Nanobody variants against a Sneathiella HPt domain-containing protein

The target was an HPt domain-containing protein from Sneathiella: MTKIVKMEGYEIHHPVSDLKRKASKGDGLSLKEIEKRIAKKMGALEEEFLSGVPPVIKSIEDALDRLEKGQGGIVEQKEIFRQGHDLKGMGGSFGYPIMGTIGSAICQLSNDDIETKNMMLPLIRVHLDLLIYVNAHRIKDDTDPKAAPILAALENAKTR

The starting nanobody, numbered sequentially along its chain, was: QVQLVESGGGMVQPGGSLRLSCAASGFTFSYRSMSWVRRAPGKGPEWVSYIFDEGSLTLYADSVKGRFTISRDNAKNTLYLQMNSLKPEDTALYYCARGFGLPYYKDYWGQGTQVTVSS

All structures and binding outcomes here are predictions from a modelled interface, not measurements.

The first variant combined Phe100→Leu and Gly101→Ile in CDR3. Phe100 lay against target Asp129 and Tyr133, while Gly101 had no steady partner. The pair was expected to hurt and was dropped. No reliable pose emerged; a lost ring or a stiffer loop could have been responsible.

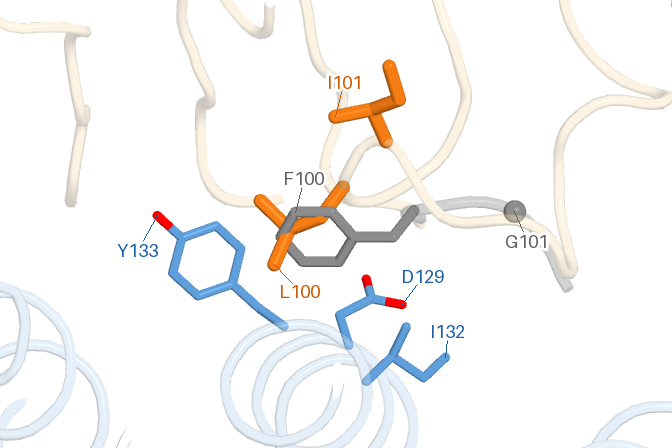
Phe100→Leu and Gly101→Ile near Asp129, Ile132 and Tyr133, with old side chains gray, new ones orange and target residues blue. These views use one predicted model apiece and draw its polar contacts as dashes; the text follows the consensus of the predictions, so the two can differ.

Next came Tyr31→Trp in CDR1 and Lys106→Thr in CDR3. Tyr31 rested on target Pro122, and Lys106 made no lasting contact. This variant was expected to enhance affinity and became the working design. Trp31 kept Pro122 and reached target Glu68, while Thr106 stayed unengaged. The broader ring may have covered more surface, but the mutations were not tested separately.

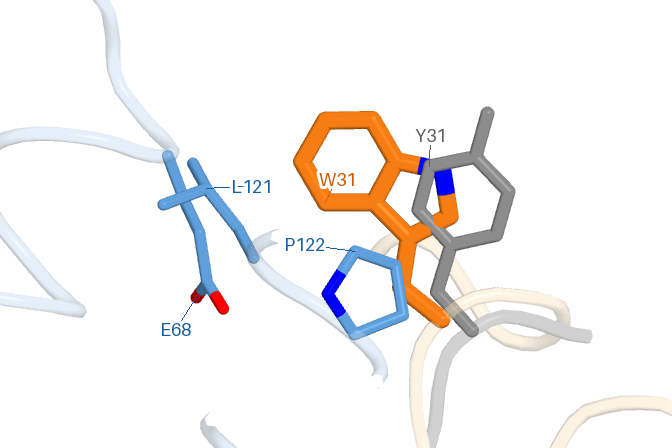
Tyr31→Trp with target Glu68, Leu121 and Pro122.

Leu57→Ser changed a CDR2 residue that sat against target Ala153 and Asn156. It was predicted to be very harmful and was discarded. The complex could not be modelled confidently, but a small polar serine would probably leave that surface uncovered.

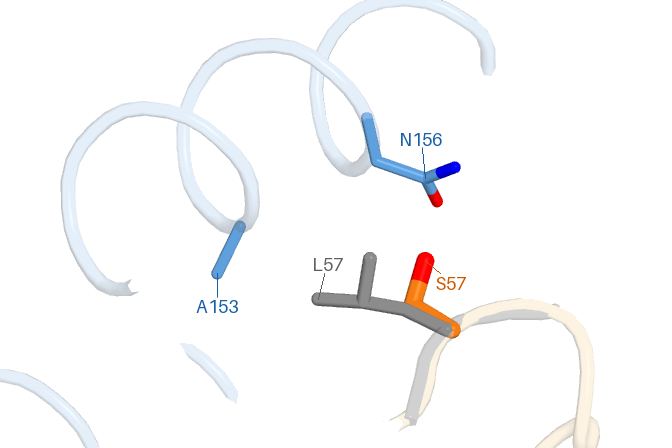
Leu57→Ser, laid onto the earlier pose, with target Ala153 and Asn156.

Next door, Ser56→His replaced a serine hydrogen-bonded to target Asn156. By the model, this variant was far less likely to bind, and serine stayed. With no dependable pose, I could only suspect that the bulky ring disrupted that bond.

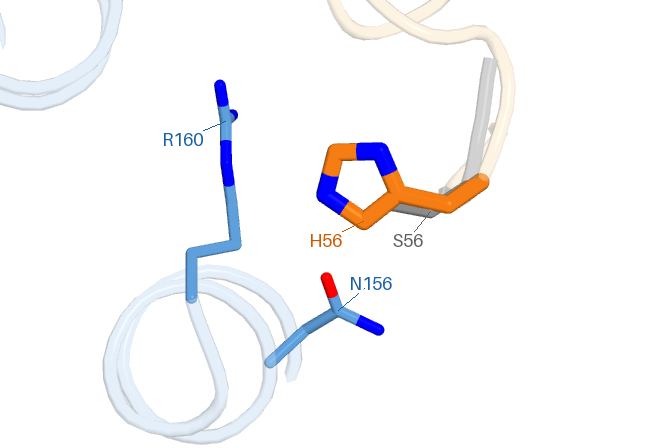
Ser56→His, laid onto the earlier pose, with target Asn156 and Arg160.

Glu54→Asp shortened a CDR2 side chain that leaned on target Arg160 and formed a salt bridge with it. The mutation was expected to help and was kept. Asp54 retained the bridge without the packing, perhaps holding the same charge in place at less cost in flexibility.

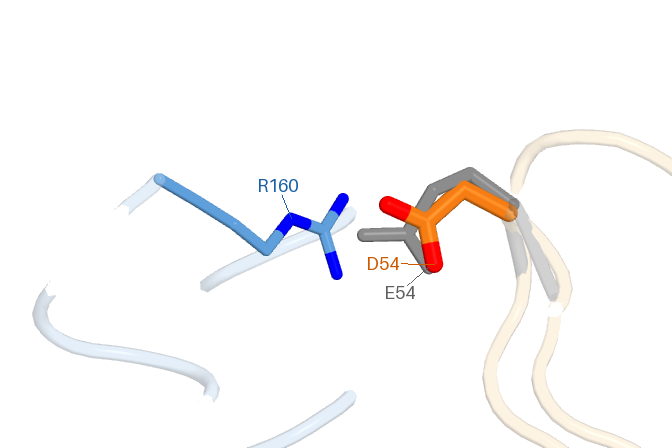
Glu54→Asp with target Arg160.

Ser33→Asn in CDR1 came with Leu102→Ile in CDR3. Ser33 grazed target Val126 and Asp129, and Leu102 contacted target Ile132 and Tyr133. The pair was expected to reduce affinity sharply and was set aside. Asn33 hydrogen-bonded to Asp129 and Ile102 added target Ala136, but the binder's Trp31 left target Pro122. Either new side chain might have disturbed the wider fit despite these local gains.

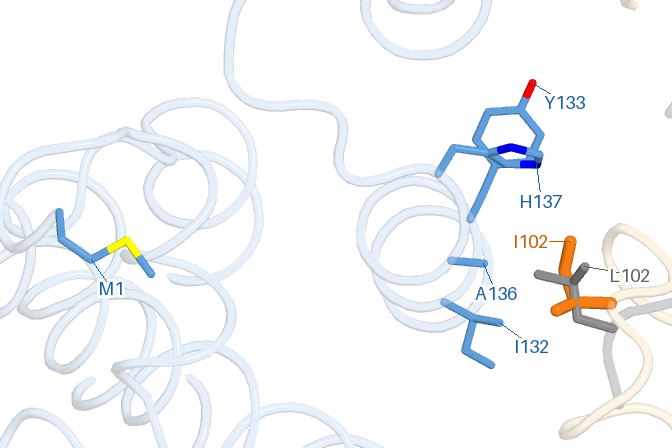
Leu102→Ile with target Ile132, Tyr133, Ala136 and His137.

Asp53→Asn neutralized a CDR2 residue that formed a salt bridge with target Arg160. It was predicted to be helpful and entered the working design. Asn53 settled on target Val126. Elsewhere, binder Thr28 hydrogen-bonded to target Glu68, Trp31 reached target Leu121, and Arg32 paired with target Asp129, although Phe52 lost target Ala153 and Phe100 lost Asp129. With Asp54 available to Arg160, a second acid was plausibly unnecessary.

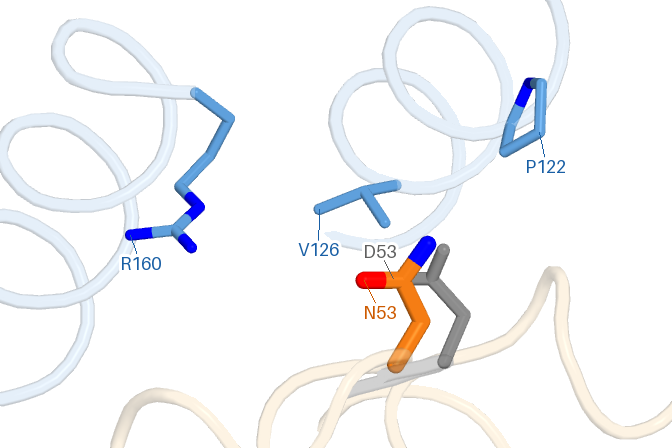
Asp53→Asn with target Pro122, Val126 and Arg160.

Ser33→Asn was then paired with Asn53→Asp. The serine had brushed target Val126 and Asp129, and Asn53 had rested on Val126. The combination was expected to hurt badly and was not retained. It gave no trustworthy pose. Undoing the previous gain probably contributed, and crowding at position 33 may have added to it.

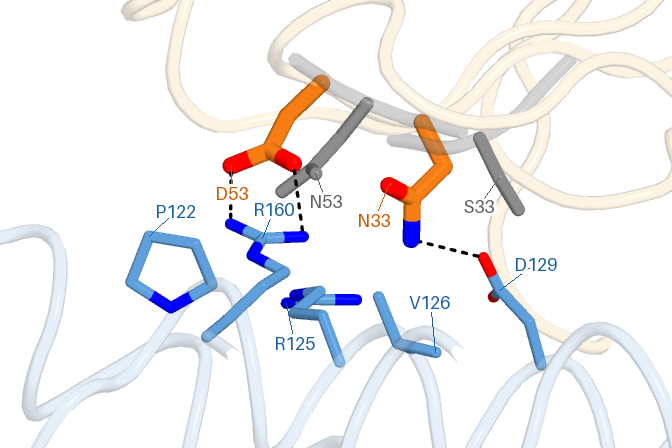
Ser33→Asn and Asn53→Asp with target Arg125, Val126, Asp129 and Arg160.

Leu57→Phe enlarged the CDR2 leucine, which by then touched target Ala152 and Asn156. This was expected to reduce affinity, so leucine remained. The ring lay on target Ala152 and Ala153, but binder Phe52 and Asn53 lost target Leu123 and Val126, respectively. Taken with the serine result, this suggested a site suited to a medium-sized hydrophobic residue.

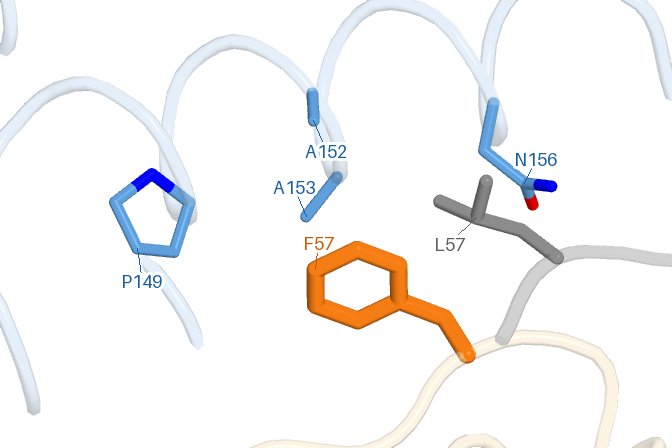
Leu57→Phe with target Pro149, Ala152, Ala153 and Asn156.

Another variant joined Ser33→Gly to Tyr104→Asp in CDR3. Ser33 still only skimmed target Val126 and Asp129, and Tyr104 had no stable contact. The model made this variant more likely to bind, and it became the working design. Neither new residue gained a partner, but the pose shifted. Framework Trp47 met target Tyr133 and His137, and binder Tyr50 hydrogen-bonded to Asp129, while Thr28 and Trp31 released target Glu68 and Trp31 also left Leu121. Removing the serine side chain may have allowed this reseating, though Asp104 could also have mattered.

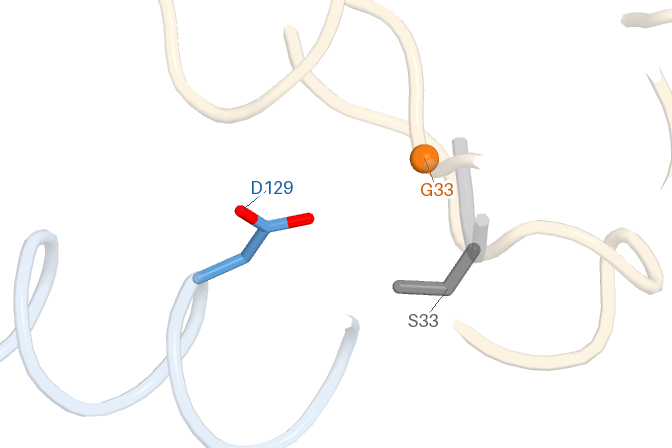
Ser33→Gly with target Asp129.

Gly33→Arg put a long, charged side chain where glycine had scarcely met target Val126 and Asp129. It was predicted to be strongly harmful, and glycine was kept. No convincing pose was found. Arginine might have paired with Asp129, but there was probably too little room, consistent with both Asn33 variants.

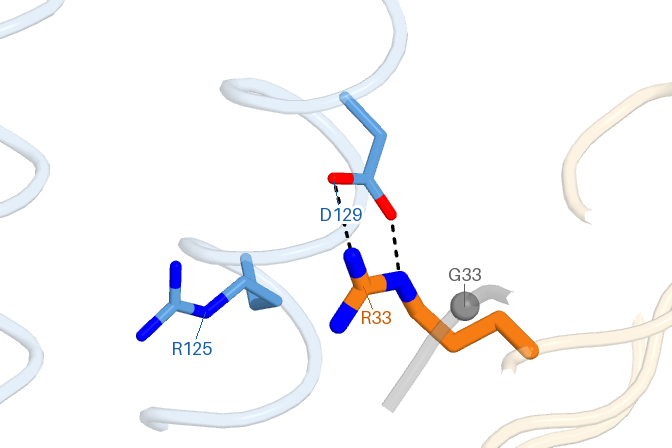
Gly33→Arg with target Arg125 and Asp129.

Tyr105→Arg replaced a CDR3 ring lying on target Ile57 and Ile132. It was predicted to be harmless but no real gain, so tyrosine stayed. Arg105 kept Ile132 and formed a salt bridge with target Glu61, while binder Leu102 closed onto target Ile132 and Ala136. These gains apparently balanced the lost Ile57 contact.

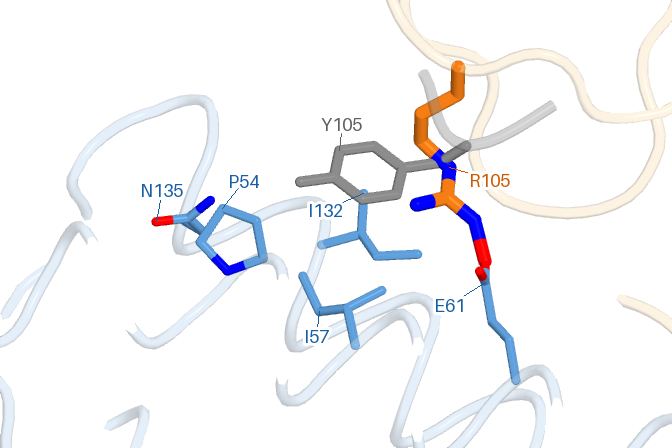
Tyr105→Arg with target Ile57, Glu61 and Ile132.

Tyr50→Asn in CDR2 was tried with Leu102→Lys. Tyr50 both pressed against and hydrogen-bonded to target Asp129, whereas Leu102 lightly touched target Ile132 and Ala136. The pair was expected to reduce affinity greatly and was dropped. Asn50 only grazed target Tyr133, and Lys102 lay on Ala136. Despite some new contacts elsewhere, binder Asn53 and Leu57 lost packing, and binder Asp107 approached the like-charged target Glu61. Losing the hold on Asp129 seemed a likely cause, but the lysine could not be excluded.

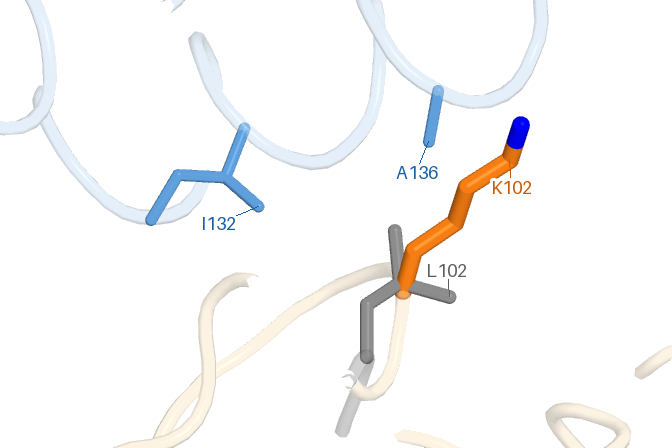
Leu102→Lys with target Ile132 and Ala136.

Trp31→Tyr was combined with Phe52→Ala in CDR2. Trp31 sat on target Pro122, and Phe52 covered target Val126, Leu130 and Ala153. This variant was much less likely to bind, by the model, and was rejected. Tyr31 still touched Pro122 and added target Glu68, but Ala52 held nothing, and contacts rearranged elsewhere. I suspected the uncovered hydrophobic patch, although the two effects were not separated.

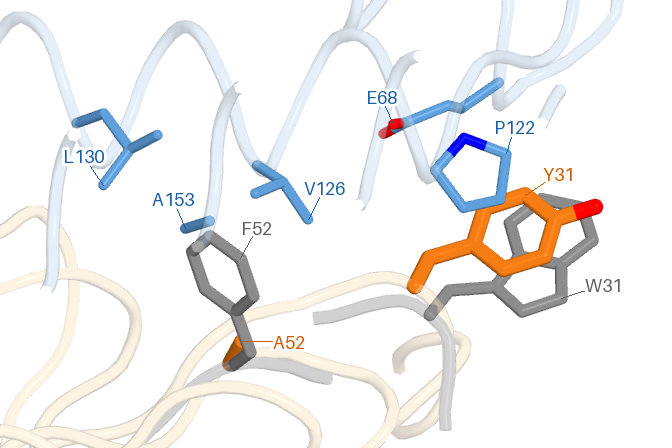
Trp31→Tyr and Phe52→Ala with target Glu68, Pro122, Val126, Leu130 and Ala153.

Phe100→Thr removed a CDR3 ring lying against target Asp129, Ile132 and Tyr133, at a position whose backbone hydrogen-bonded to Asp129. It was expected neither to help nor to hurt, and was not adopted. Thr100 still touched Asp129 and Ile132, and binder Leu102 gained Ile132, while framework Asp62 lost its salt bridge to target Lys146. The ring thus seemed dispensable in this background.

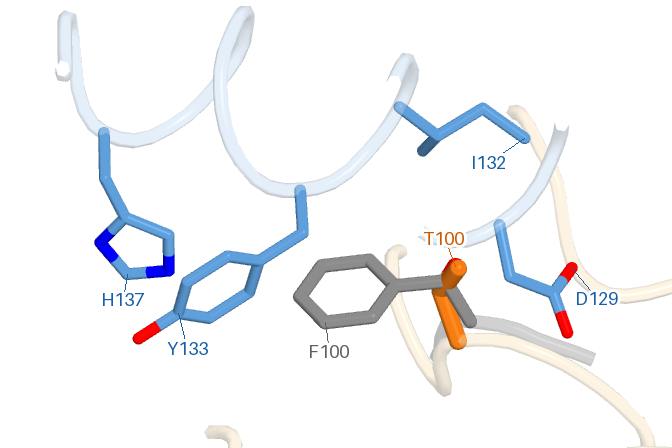
Phe100→Thr with target Asp129, Ile132, Tyr133 and His137.

The best design carried Tyr31→Trp, Ser33→Gly, Asp53→Asn, Glu54→Asp, Tyr104→Asp and Lys106→Thr. It had a confidently modelled interface and was predicted to be far more likely to bind than the start.

Its sequence was: QVQLVESGGGMVQPGGSLRLSCAASGFTFSWRGMSWVRRAPGKGPEWVSYIFNDGSLTLYADSVKGRFTISRDNAKNTLYLQMNSLKPEDTALYYCARGFGLPDYTDYWGQGTQVTVSS

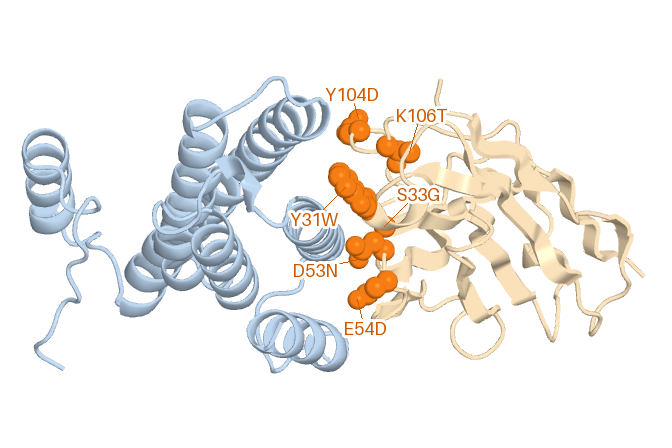
The final complex, with the target pale blue, the binder pale orange and side chains that differ from the start as orange spheres.

Overall, the predictions favored a binder that covered the target's hydrophobic helical surface, with Phe52 over Val126, Leu130 and Ala153, a medium-sized Leu57 beside it, and Trp47 and Leu59 on target Tyr133. Around these they favored Tyr50 hydrogen-bonded to target Asp129, a short acid at 54 for target Arg160, neutral asparagine at 53, an aromatic at 31 on target Pro122, and glycine at 33. Binder positions 100 and 105 tolerated threonine and arginine, respectively. The predictions argued against bulk at 33 or 56, against serine or phenylalanine at 57 and, from paired mutations only, against removing the rings at 50 and 52.